# Antibody mutations against a phosphopantetheine binding protein

Target, a phosphopantetheine binding protein from Streptomycetaceae: MTAPMSSGPTLQEFTALCADILGVPELAPESNFFDEGGDSISAARLAVELDERWELQIDMFEIFTAANIHELHSGMSEALSVE

Starting antibody Fv: VH: QVQLQQSGADLVRPGASVKLSCTASGFIIRRSIIHWVKQRPEQGLEWIGRIYAGKGNTKYAPKFQDKATLTADTSSNTAYLQLSSLTSEDTAVYYCGRGNFIKSWGQGTTLTVSS VL: DIVMTQSQKLMSTSVGDRVSITCKASQIIENLVAWYQQKPGQSPKPLIYLNGNLYTGVPDRFTGSGSGTDFTLTINNVQSDDLADYFCLQIYSQLPTFGAGTKLELK

The predicted pose of the binder on its target:
């Protein structure tokens, strides 16, 4: 079931997606994506999944520069806030 | 389903400016990264820049820094490429494209700069 | 700027052949490479993203491979419909750059 999302992922959904991409059982939102084993390939996969699941395109540079998963999610939510 | 509809061909004089449009259907431009690409006749593809339409932030290739201006109007679901101080070197087909890997492409707009 | 070099500007082939089109990056860019097909008068058509992933609807005779700086688009069992220009693109940096293209034509 792939019902469209109207606003984007919740922090819980986003954190779970990051964990899935990185192949770990779970992550804290305060974790840094790259400290937890992320690389350019996993960042690109994250960007692809956000587009596929929520039709939300994120600049990959933001993934590289975010301090942690929570900050990255906050940045995405801010871009959507004008809805 | 996802479509990018570009404005029609344009014939302009040297020194003028032009604003090309790229209207999205099947997706919301505010959620999207829109790229612009130049292709001169029988030449390759040159990346001009991109806009993250929701935030309005842009990035340009150095060659186009003083030539191109990217904007977006989220209320009309349309991205724009403005080209200034036109010369014959600007005669080309201009494409808009969507996504980090530029998956969806518009049909292209032919711009002819002629005296 | 990252330069993407497609050293083969023109390749001649026959239907049924296996063809490899190369793209070399001026630095290590990991697998952040896409490939496009373009026929005269048409927009580029996406073939591959993340070096090895085919878009839906692209025939599986197209494959992407390589790593580091050396990337290859391979077309197995070339069909007449595959005669086109092929471009690589890197998105590793904030300044995406295309290769100059490789034209595939019949012998």

Numbering is sequential along each chain; H: and L: mark the antibody's heavy and light chains, and target residues have no prefix. All structures and binding changes here were computed, not measured.

The site comprised a loop around Gln57 and its neighboring helices. The heavy chain lay along the loop, while the light chain reached Ser40, Ala44, Met60 and Phe61. Each variant was built on the reference, the best design so far, and its mutations were kept only if it improved on that reference.

## 1. H:R31K + L:L32T

H:Arg31 hydrogen-bonded to the backbones of Ser6, Trp54 and Gln57, while L:Leu32 rested against Ser40 and Met60. In the model, the pair rendered the binder less sticky toward the target. Lysine kept similar contacts, but threonine only grazed Ile41 and Ala44. Lost hydrophobic packing may have contributed, though neither mutation was tested alone.

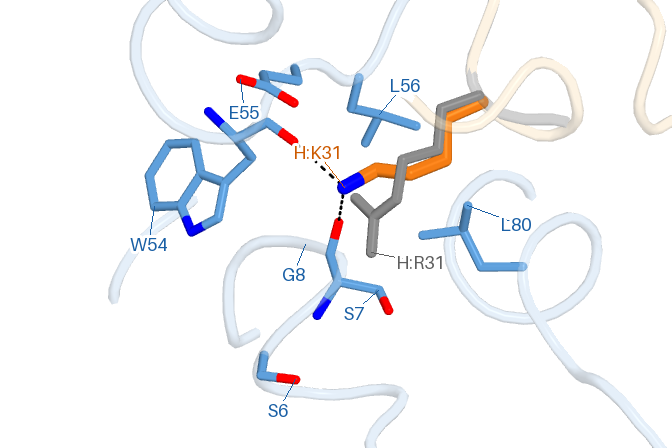
H:R31K near Ser6, Trp54 and Glu55, with the old side chain gray, the new one orange and target residues blue. Dashes in these pictures mark polar contacts in a single prediction; some don't hold up in repeat predictions, and the text doesn't count them.

## 2. L:Y92F

L:Tyr92 brushed Ser40 and Phe64. Once the mutation was made, the predicted interaction was essentially preserved. Phenylalanine still skimmed Ser40, suggesting that the hydroxyl had contributed little.

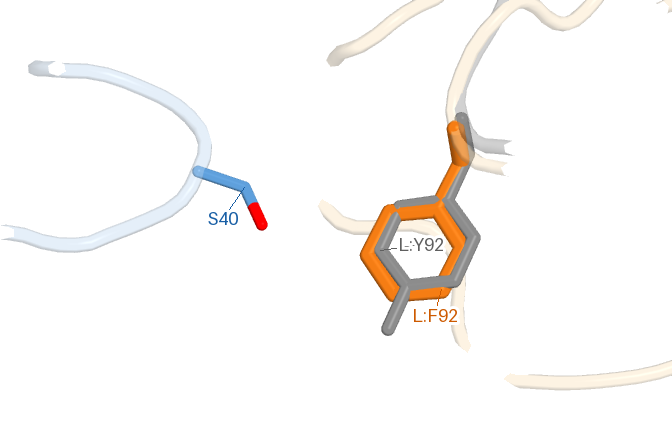
L:Y92F beside Ser40.

## 3. H:S32T + L:L50K

H:Ser32 lightly touched Gln57, and L:Leu50 packed against Ala44. On this prediction, the pair would make binding much weaker. No reliable complex emerged. Lysine might have been repelled by nearby Arg45, or threonine's extra methyl might have crowded the loop.

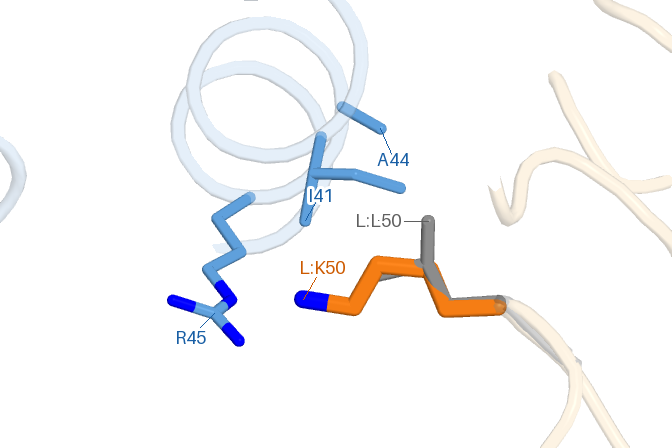
L:L50K overlaid on the reference pose, near Ile41, Ala44 and Arg45.

## 4. H:G54A + L:E30D

H:Gly54 had no consistent target contact, and L:Glu30 hydrogen-bonded to Ser40. Together, the mutations rendered the modelled binder stickier, and this variant became the reference. Alanine placed its methyl against Ala79, while the shorter aspartate kept the Ser40 bond. Added packing was a plausible explanation, although the two effects were not separated.

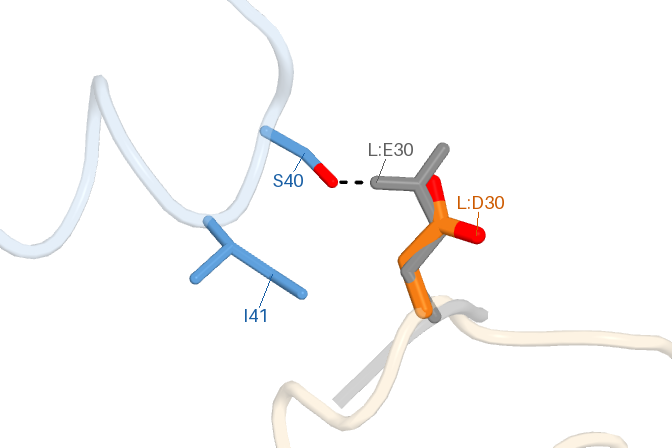
L:E30D beside Ser40 and Ile41.

## 5. H:N100R + L:D30Y

H:Asn100 hydrogen-bonded to the Ile58 backbone, and L:Asp30 to Ser40. Once both were replaced, the predicted interaction was severely undermined. The model could not place the antibody with confidence. Both replacements were bulky, and either might have overfilled its space.

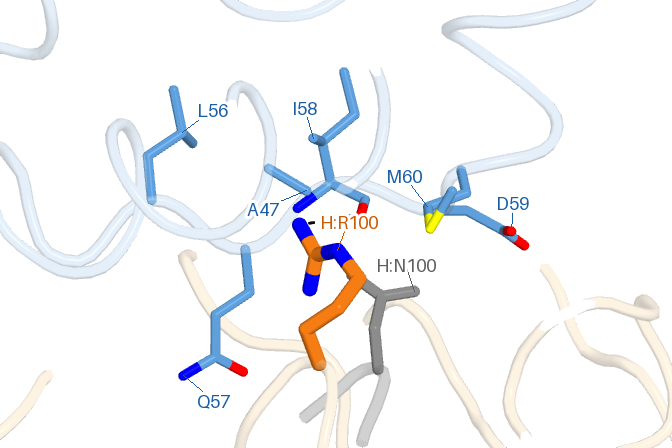
H:N100R near Ala47, Ile58 and Met60.

## 6. L:L50N

L:Leu50 lay against Ala44 and Arg45. On this prediction, asparagine would make binding weaker. It contacted Ile41 instead, and new packing elsewhere, including H:Phe101 on Ala44, did not compensate. Consistent with the lysine variant, this helix face seemed to prefer a nonpolar partner.

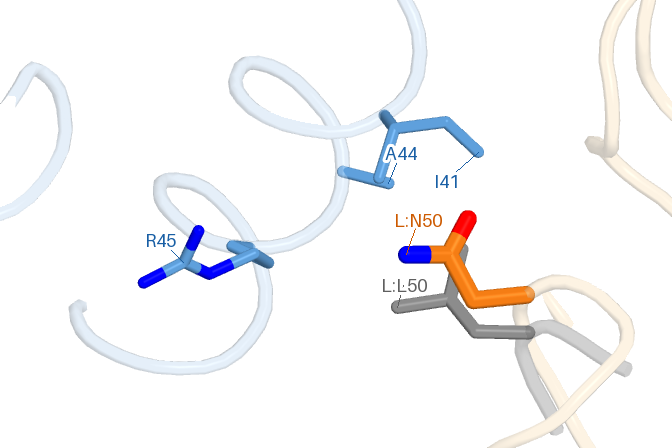
L:L50N near Ile41, Ala44 and Arg45.

## 7. L:N31W + L:N53Y

L:Asn31 grazed Ile41, while L:Asn53 had no stable target contact. The two aromatics rendered the binder less sticky in the calculation. Tryptophan packed against Ile41, and tyrosine just reached Arg45. These added contacts did not explain the loss.

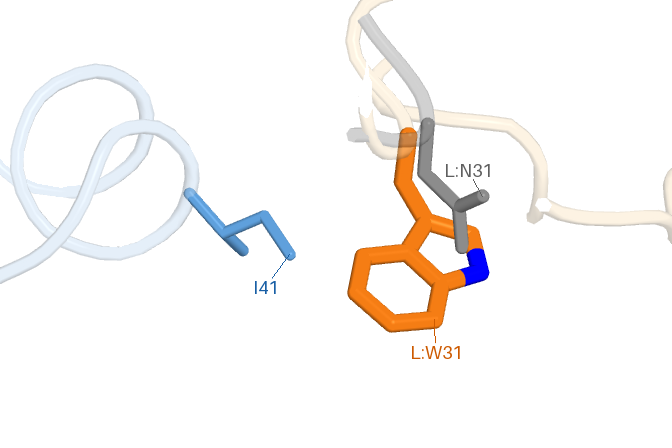
L:N31W beside Ile41.

## 8. H:I28T

H:Ile28 made no lasting contact with the target. Once threonine was introduced, the computed interaction stayed about the same. The new residue also remained unengaged, probably explaining the tolerance, although H:Arg31 gained a hydrogen bond to the Ser7 backbone.

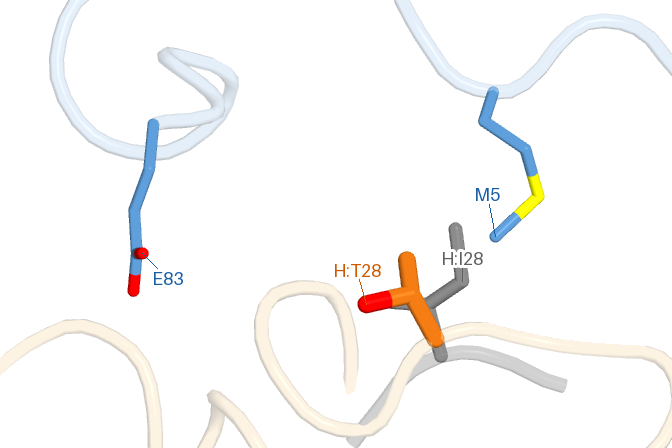
H:I28T with Met5 and Glu83.

## 9. H:S32H + L:Q94T

H:Ser32 skimmed Gln57, and L:Gln94 leaned on Phe61. On this prediction, the pair would make binding far weaker. Histidine packed against Gln57 and hydrogen-bonded to the Glu55 backbone, threonine retained Phe61, and H:Lys103 gained a salt bridge to Asp51. H:Arg98 lost its Gln57 packing, but the contacts hardly explained so large a drop. Both enlargements of H:Ser32 had accompanied large losses, hinting at limited room, though neither was isolated.

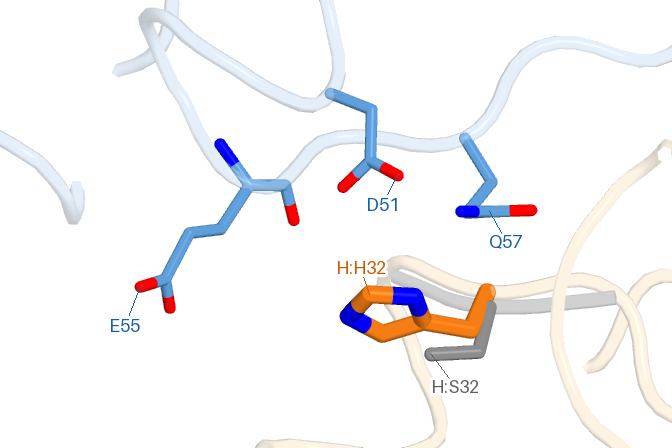
H:S32H near Asp51, Glu55 and Gln57.

## 10. H:I33L

H:Ile33 hydrogen-bonded to Gln57 through its backbone and packed against Asp59. In the model, leucine left the binder about as sticky as before. It kept both contacts and added Ile58, as might be expected of a similarly sized aliphatic residue on the same backbone.

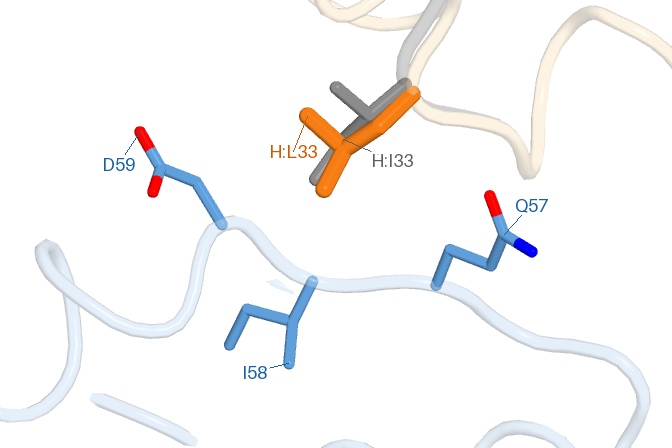
H:I33L beside Gln57, Ile58 and Asp59.

## 11. H:I33R + H:Y52I

H:Ile33 and H:Tyr52 both hydrogen-bonded to Gln57 and pressed against Asp59. Once both were mutated, the predicted interaction was badly undermined. No dependable binding pose was found. Arginine might have been too long for this central position, or beta-branched isoleucine a poor fit at H:52.

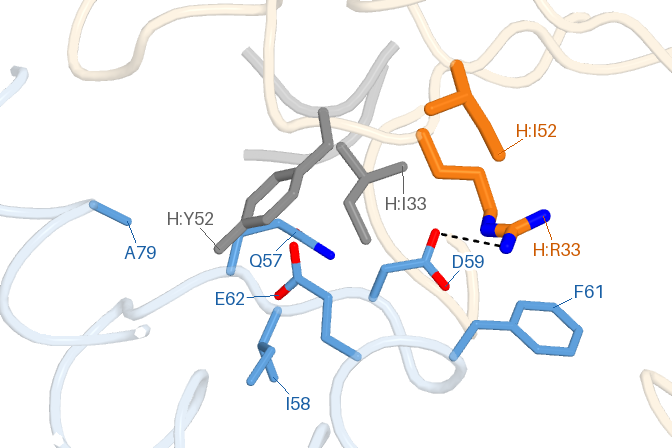
H:I33R + H:Y52I near Gln57, Asp59 and Glu62.

## 12. H:N100S + L:D30A

H:Asn100 and L:Asp30 supplied hydrogen bonds to the Ile58 backbone and Ser40, respectively. On this prediction, shortening both would make binding weaker. Serine merely brushed Ala47 and Ile58, and alanine grazed Ser40. The bonds were lost with little packing in return, which probably accounted for the decline.

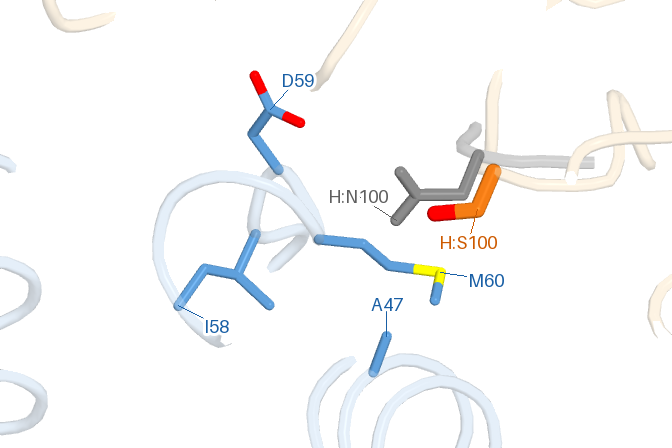
H:N100S near Ala47, Ile58 and Met60.

## 13. H:R98D + H:N100L

H:Arg98 formed a salt bridge with Asp51 and packed against Gln57; H:Asn100 bonded to the Ile58 backbone. The pair rendered the binder stickier in the model, and both mutations entered the reference. Leucine packed against Ala44 and Met60. Aspartate hydrogen-bonded to Gln57 but brought its negative charge close to Asp51. Hydrophobic burial and the new bond may together have outweighed that repulsion and the lost interactions.

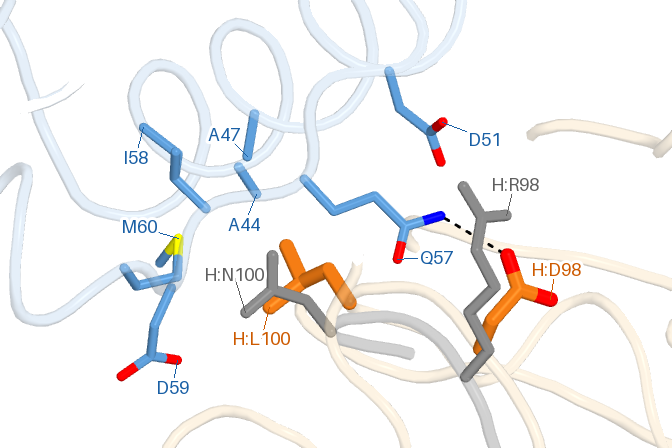
H:R98D + H:N100L near Ala44, Asp51, Gln57 and Met60.

## 14. H:R31Q + H:L100S

H:Arg31 hydrogen-bonded to Ser6, Trp54, Glu55 and Gln57, and H:Leu100 covered Ala44 and Met60. Once both were changed, the modelled interaction was undermined. Glutamine lost the Ser6 and Trp54 bonds, while serine only skimmed Ala47 and Ile58. Either loss could have mattered, and both echoed earlier variants at these positions.

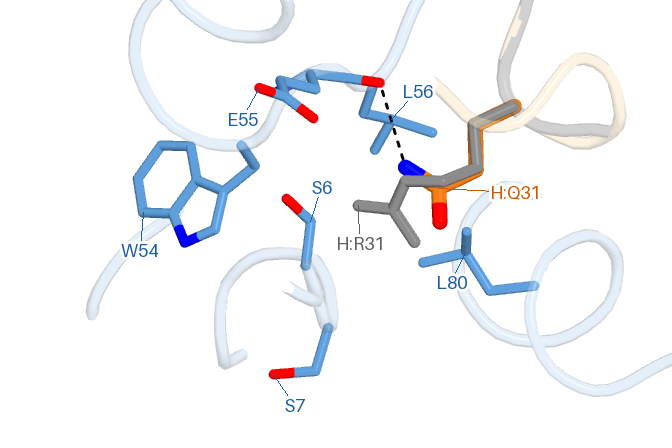
H:R31Q near Ser6, Trp54 and Glu55.

## 15. L:Q94E

L:Gln94 rested on Phe61. On this prediction, glutamate would make binding little different. The Phe61 contact became marginal, suggesting that it had been worth little.

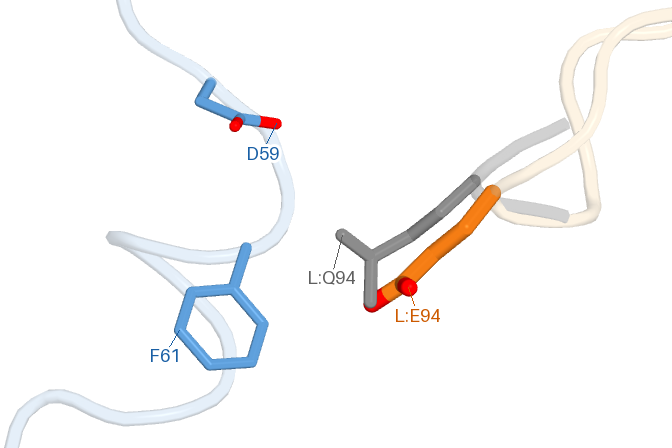
L:Q94E near Asp59 and Phe61.

## 16. H:Y52L

In the current reference, H:Tyr52 packed against Ile58. Leucine rendered the binder stickier in the model, and was kept. It settled against Asp59 and Glu62, while H:Arg30 gained contacts with Ala79 and Ser81, and H:Ala54 with Glu78. H:Arg31 lost some contacts, and L:Asp30 its Ser40 bond. The smaller side chain may have let the heavy chain sit closer to the helix bearing Ala79. Isoleucine, which branches nearer the backbone, had been tested only alongside H:I33R.

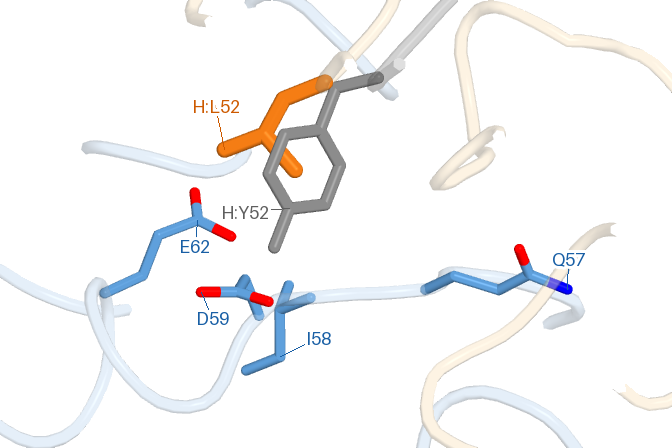
H:Y52L near Ile58, Asp59 and Glu62.

## What this target wants from a binder

The best design carried H:Y52L + H:G54A + H:R98D + H:N100L + L:E30D and, with a confidently modelled interface, was predicted to bind far better than the start.

Final sequences: VH: QVQLQQSGADLVRPGASVKLSCTASGFIIRRSIIHWVKQRPEQGLEWIGRILAAKGNTKYAPKFQDKATLTADTSSNTAYLQLSSLTSEDTAVYYCGDGLFIKSWGQGTTLTVSS VL: DIVMTQSQKLMSTSVGDRVSITCKASQIIDNLVAWYQQKPGQSPKPLIYLNGNLYTGVPDRFTGSGSGTDFTLTINNVQSDDLADYFCLQIYSQLPTFGAGTKLELK

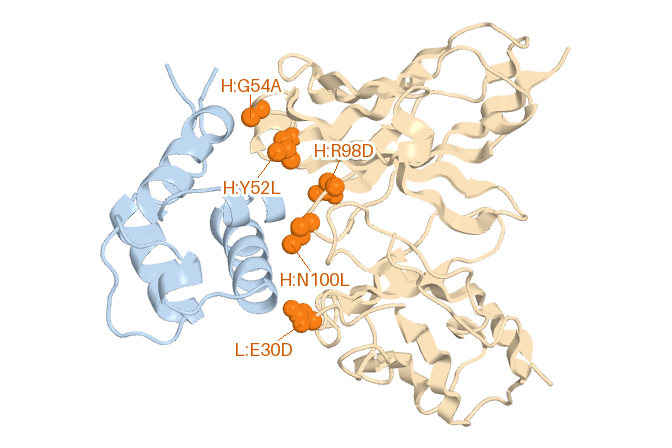
The final complex, with the target pale blue, the binder pale orange and side chains differing from the start as orange spheres.

The predictions favored a polar grip on the target's loop. H:Arg31, H:Ile33 and H:Gly99 held Gln57 through their backbones, joined by H:Asp98, while H:Arg31 also reached the Ser6 and Trp54 backbones. H:Arg50 and H:Lys103 supplied positive partners for Asp59 and Asp51.

Around that core, they favored modest aliphatic side chains: H:Leu100 on Ala44 and Met60, H:Leu52 on Asp59 and Glu62, H:Ala54 on Ala79, and L:Leu50 by Arg45. Near Ser40, the better designs had L:Leu32 and L:Asp30. Single mutations most directly supported the leucines at H:52 and L:50, and showed tolerance for H:Thr28, H:Leu33, L:Phe92 and L:Glu94.

The predictions argued against polar replacements at L:50 and, on evidence from paired mutations only, against replacing H:Arg31, enlarging H:Ser32, arginine at H:33 or H:100, serine at H:100, and added aromatics at L:30, L:31 or L:53.